The target is a phage tail protein from Neisseria, possibly a single domain of it: MEKPAALREAIQAALPEFKTDPDRLRIYVDGGEIEPARGTLSHKTAYTLNLFAQEIAKDKLTRLNIAIIHWLQRNQPDILNPGTNGNKAYTFEAEPLTSDVWDVLIQLKLTENILVRMDDKGRLNIKTKAEPQYDLEDVLGQYAAALGVPNDNQIGG

The starting design is a 66-residue minibinder: MKKIKLKKGKDGYKSEDGKLIVPLSPDSVKAQMIMKARKALREAGYTFKSVDVEFDEDGDLVVFIN

The site lies across the target's β-strands. Target residues Y28, F52 and L105 form a hydrophobic patch, accompanied by the acidic D30, E55, E93, E95 and D103 and the basic R26. The binder lays its first helix on this surface, and its D52, on the second strand, forms a salt bridge with target R26. All structures and outcomes here are computed predictions, not measurements. Each candidate is made by mutating the parent, the best binder design up to that point.

Candidate 1 carries A31K, replacing a helix alanine that rests against target Y28, N50 and L105. Following this mutation, predicted binding is reduced, and the parent is retained. The lysine cannot be placed with confidence, but a long, charged side chain probably fits poorly where a methyl group sat.

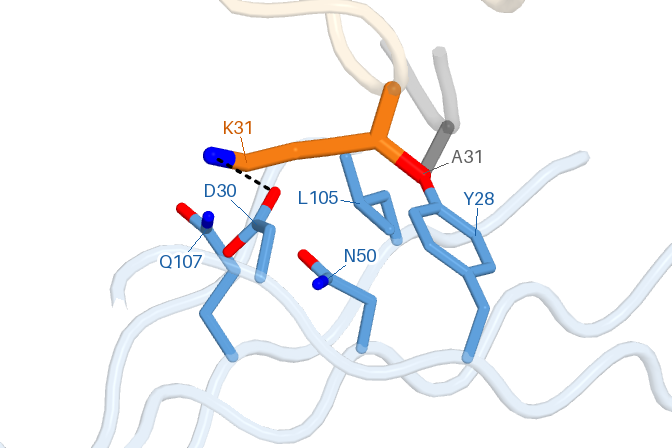
A31K, with the old side chain in gray, the new one in orange, and target Y28, D30, N50, L105 and Q107 in blue. Only one of the repeated predictions is pictured each time, with dashes for its possible hydrogen bonds; the discussion ignores those that don't recur across predictions.

Candidate 2 combines A31K with K39Y and R42N. Farther along the helix, binder K39 pairs with target E95, while binder R42 pairs with target E55 and touches L97. The predicted verdict is an impaired binder. No reliable pose emerges. Losing two salt bridges may contribute, although A31K is unfavorable even alone.

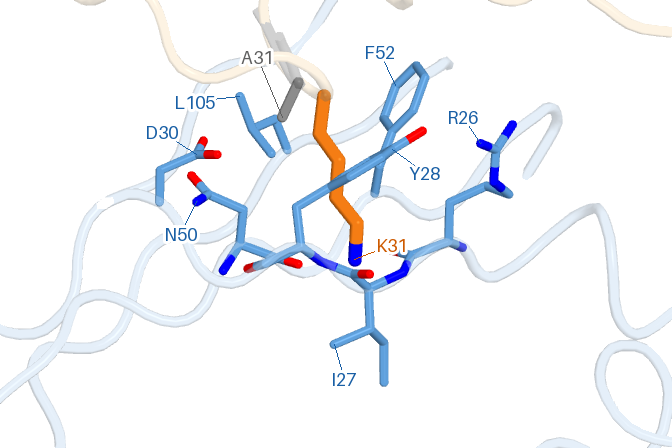
A31K in the variant laid onto the parent's pose, among target residues including Y28, N50, F52 and L105.

Candidate 3 carries K30T, at the start of the helix, where the lysine only grazes target D30. Against the target, this variant is predicted to perform better than the parent, and it is carried forward. The threonine lies against target Y28, and binder V29 now contacts target D30, while binder M35 loses touch with target D103. The shorter, branched side chain may let this end of the helix settle onto the aromatic ring.

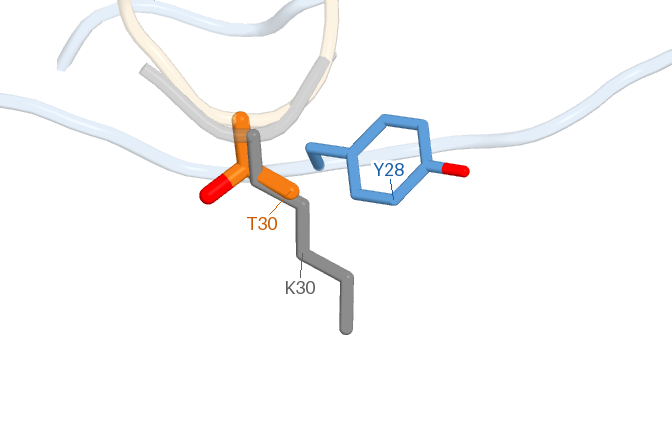
K30T beside target Y28.

Candidate 4 carries V29L, I34A and R38L. Binder V29, in the loop before the helix, touches target D30, and binder I34 covers target Y28 and F52. Binder R38 lies along target F52, hydrogen-bonds to Q54 and forms salt bridges with E55 and D103. Relative to the parent, these mutations are predicted to leave a far poorer binder. Its placement is uncertain. Leucine cannot make the arginine's polar bonds and alanine offers less hydrophobic surface, so either could be costly, but the three effects are not separated.

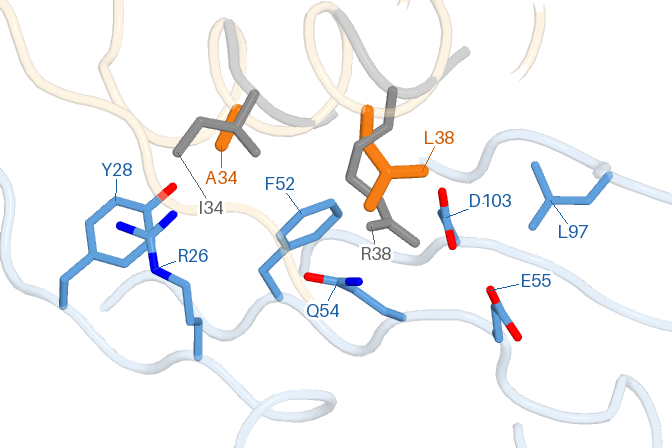
R38L and I34A with target residues including Y28, F52, Q54, E55 and D103.

Candidate 5 carries Q32I and M35N, both in the helix. Binder Q32 hydrogen-bonds to target E93, and binder M35 sits against target F52, E93 and L105. After these mutations, the binder is expected to hold the target far more loosely than the parent does. The new contacts cannot be assigned. Plausibly, the pair removes a hydrogen bond while placing a polar amide on a hydrophobic surface.

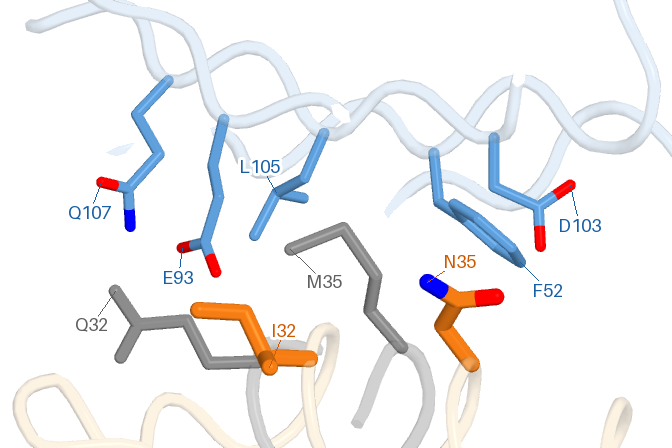
M35N and Q32I with target F52, E93, D103, L105 and Q107.

Candidate 6 carries T30K and Q32E, altering the residues that meet target Y28 and E93, respectively. The net result is much poorer predicted binding. There is no dependable pose to inspect. T30K reverses the earlier gain, and a glutamate facing target E93 probably adds charge repulsion.

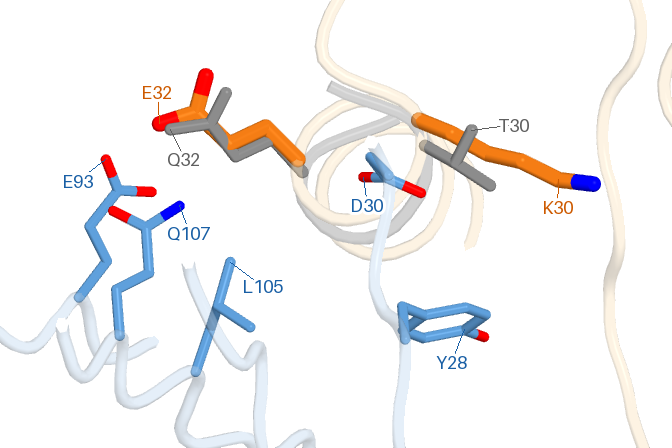
Q32E and T30K with target Y28, D30, E93, L105 and Q107.

Candidate 7 applies A31K to the T30 parent, whose alanine still contacts target Y28, N50 and L105. Following the mutation, computed binding is greatly reduced. The lysine again has no confident placement, which suggests that this position lacks room for it whichever of the two residues precedes it.

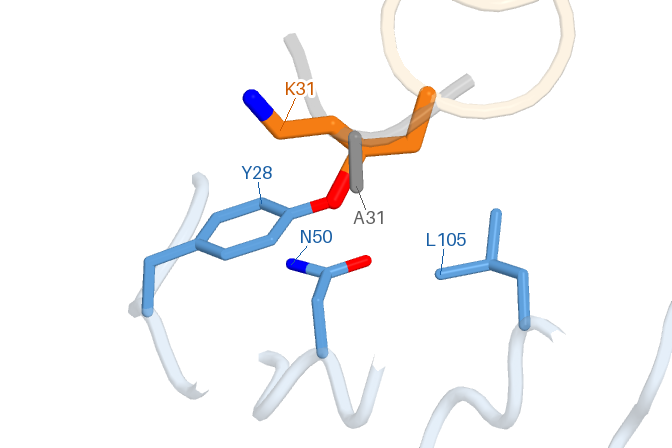
A31K with target Y28, N50 and L105.

Candidate 8 carries K39L, replacing the helix lysine that leans on target E95 and forms a salt bridge with it. The modelled verdict is a severely impaired binder. Leucine only brushes target E95, P96 and L97. Binder M35 regains target D103, but binder V29 loses target D30. This isolated mutation suggests that the charge pair matters and that marginal hydrophobic contact cannot replace it.

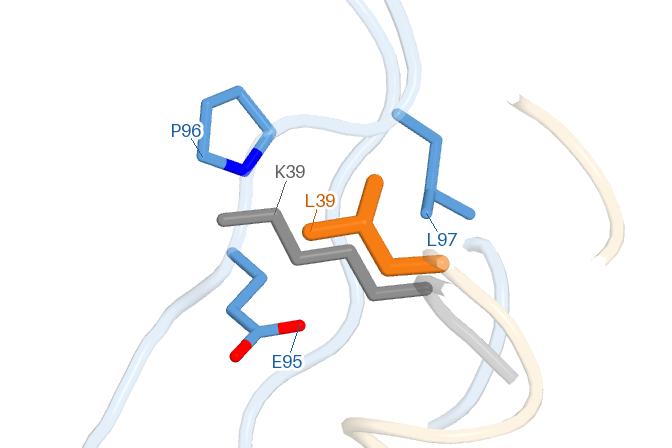
K39L with target E95, P96 and L97.

Candidate 9 carries V29K and R38E. The valine touches target D30, and the arginine engages target F52, Q54, E55 and D103. Against the target, the variant is predicted to perform far worse than the parent. No trustworthy pose is obtained. A negative charge beside target E55 and D103 is a likely cause, although V29K may share responsibility.

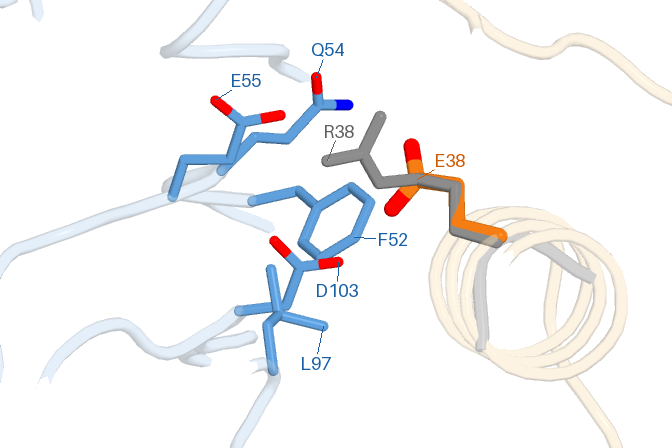
R38E in the variant laid onto the parent's pose, with target F52, Q54, E55, L97 and D103.

Candidate 10 carries I34L, at the helix position covering target Y28 and F52. Compared with the parent, this mutation is predicted to give a better binder, and it joins K30T in the new parent. Leucine keeps the contact with target F52 but, in this model, not that with Y28. The contacts do not explain the gain, though leucine's greater helix propensity may help.

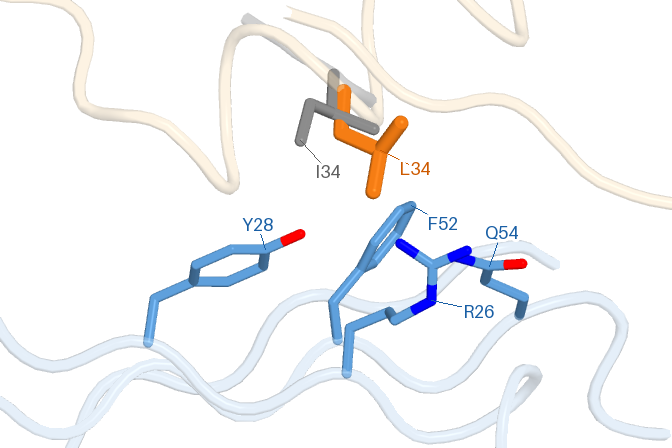
I34L with target R26, Y28, F52 and Q54.

Candidate 11 carries Y13F, V22A and Q32R. Binder Y13 and V22 are loop residues without persistent target contacts, whereas binder Q32 hydrogen-bonds to target E93. After these mutations, the binder is predicted to hold on more loosely than the parent does. The arginine forms a salt bridge with target E93, and binder K36 gains one with target E95. Both look favorable, so the cost may lie in the loop mutations, which stay off the interface but could disturb the binder's fold.

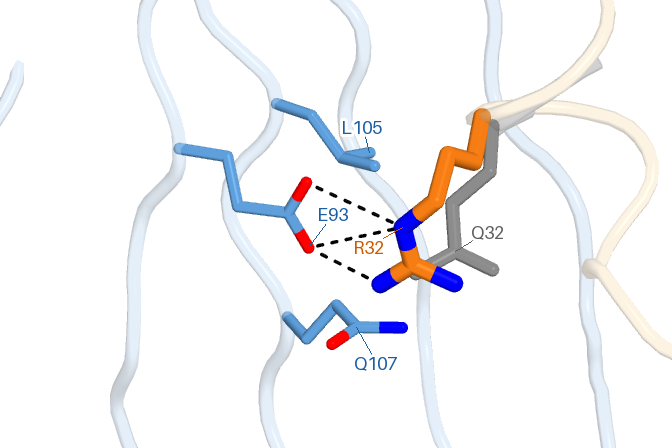
Q32R with target E93, L105 and Q107.

Candidate 12 pairs V29P with Q32R, replacing the valine on target D30 and the glutamine on target E93. The overall result is poorer predicted binding. Proline maintains the contact with target D30, while arginine pairs with target E93 and hydrogen-bonds to Q107. Nothing in these contacts accounts for the decline.

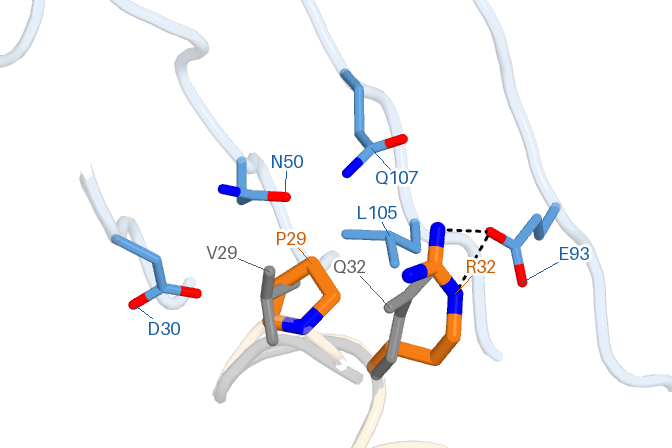
Q32R and V29P with target D30, N50, E93, L105 and Q107.

Candidate 13 carries L20I, Q32R and M33V. Binder L20, in a loop, and M33, in the helix, make no lasting target contact, and binder Q32 bonds to target E93. Following these mutations, predicted binding is enhanced, and all three are kept. Salt bridges link binder R32 to target E93 and binder K36 to target E95. Binder T30 gains hydrogen bonds to target D30, including one involving the backbone. Since Q32R also appears in two poorer candidates, it cannot take sole credit. Binder I20 and V33 remain off the interface and may adjust how the helix sits.

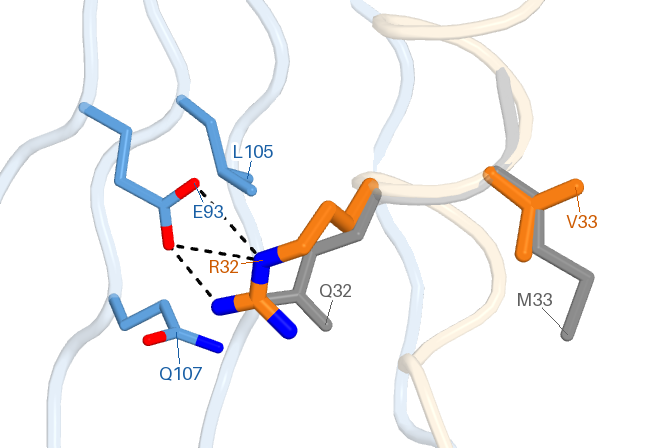
Q32R and M33V with target E93, L105 and Q107.

Candidate 14 carries D27N and V29P in the loop leading into the helix. The aspartate has no consistent target contact, and the valine rests on target D30. The computed verdict is an improved binder, which becomes the parent. The asparagine likewise lacks a steady partner, and the proline only skims target D30, N50 and Q107, so direct contacts offer little explanation. A stiffer loop or less negative charge near an acidic target might help. However, V29P also occurs in the poorer candidate 12, so any benefit from it may depend on context.

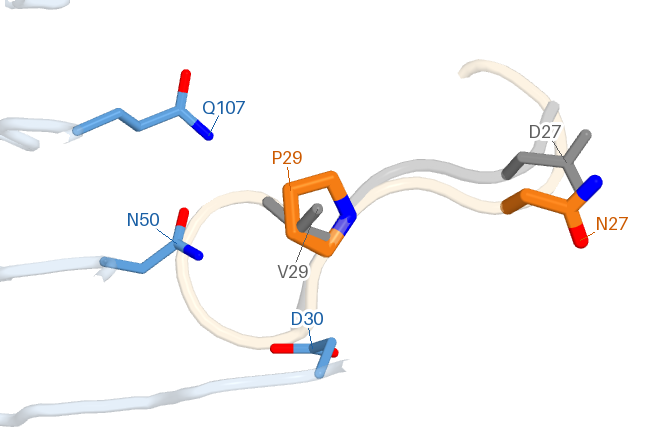
V29P and D27N with target D30, N50 and Q107.

Candidate 15 carries R32Y and R38Q. Binder R32 pairs with target E93, and binder R38 retains its contacts with target F52, Q54, E55 and D103. Against the target, this variant is expected to perform far worse than the parent. Its pose is unresolved. Removing two positive charges that face target carboxylates is the probable reason, though neither mutation is tested alone.

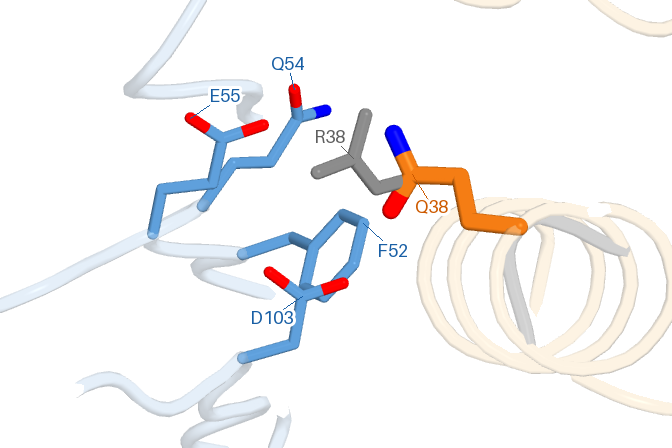
R38Q in the variant laid onto the parent's pose, with target F52, Q54, E55 and D103.

Candidate 16 carries A31S and R32A, changing the alanine on target Y28, N50 and L105 and the arginine paired with target E93. Relative to the parent, the mutations are predicted to leave a much poorer binder. The serine makes backbone hydrogen bonds with target Y28 and D30 and also bonds to Q107, while the new alanine scarcely reaches target E93 and L105. Binder M35 picks up target D103, but binder T30 loses its contacts with target Y28 and D30. The added bonds apparently fail to offset the lost packing and salt bridge.

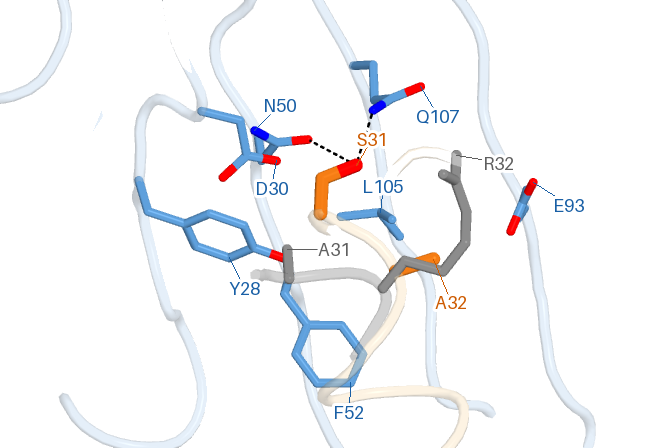
A31S and R32A with target residues including Y28, D30, E93, L105 and Q107.

The best design overall is candidate 14, which carries L20I, D27N, V29P, K30T, Q32R, M33V and I34L. Its interface is modelled with confidence, and it is predicted to bind far better than the starting design. Its sequence is: MKKIKLKKGKDGYKSEDGKIIVPLSPNSPTARVLMKARKALREAGYTFKSVDVEFDEDGDLVVFIN

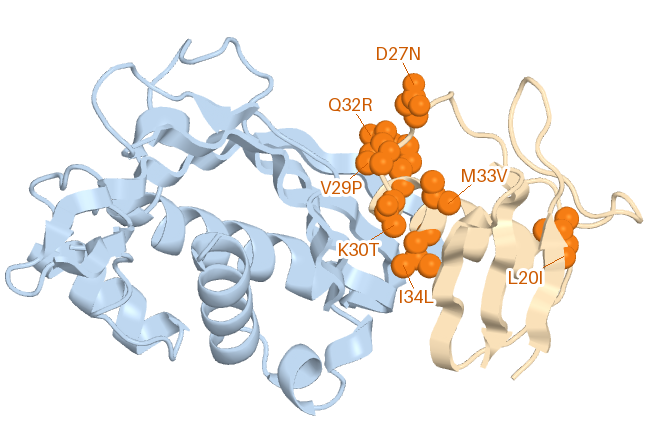
The final complex, with the target in pale blue, the binder in pale orange and the side chains that differ from the start as orange spheres.

For this target, the predictions favor a helix with a closely fitting hydrophobic center and positive charges directed at the surrounding acids. In the center, binder T30 meets target Y28 and D30, and the small binder A31 fits against target Y28, N50 and L105. Binder L34 covers target R26, Y28 and F52 in the final model, and binder M35 spans target F52 and L105. Around them, binder R32 pairs with target E93, binder K36 and K39 with target E95, and binder R38 and R42 with target E55 and D103. Binder V51 and D52, which are never varied, hold target R26 through a backbone hydrogen bond and a salt bridge.

Single mutations give the clearest predicted preferences in the binder: threonine over lysine at 30, alanine over lysine at 31, leucine over isoleucine at 34 and lysine over leucine at 39. Combined mutations argue, less directly, against an acidic or nonpolar residue at 32, a short polar residue at 35, and any removal or reversal of the positive charge at 38.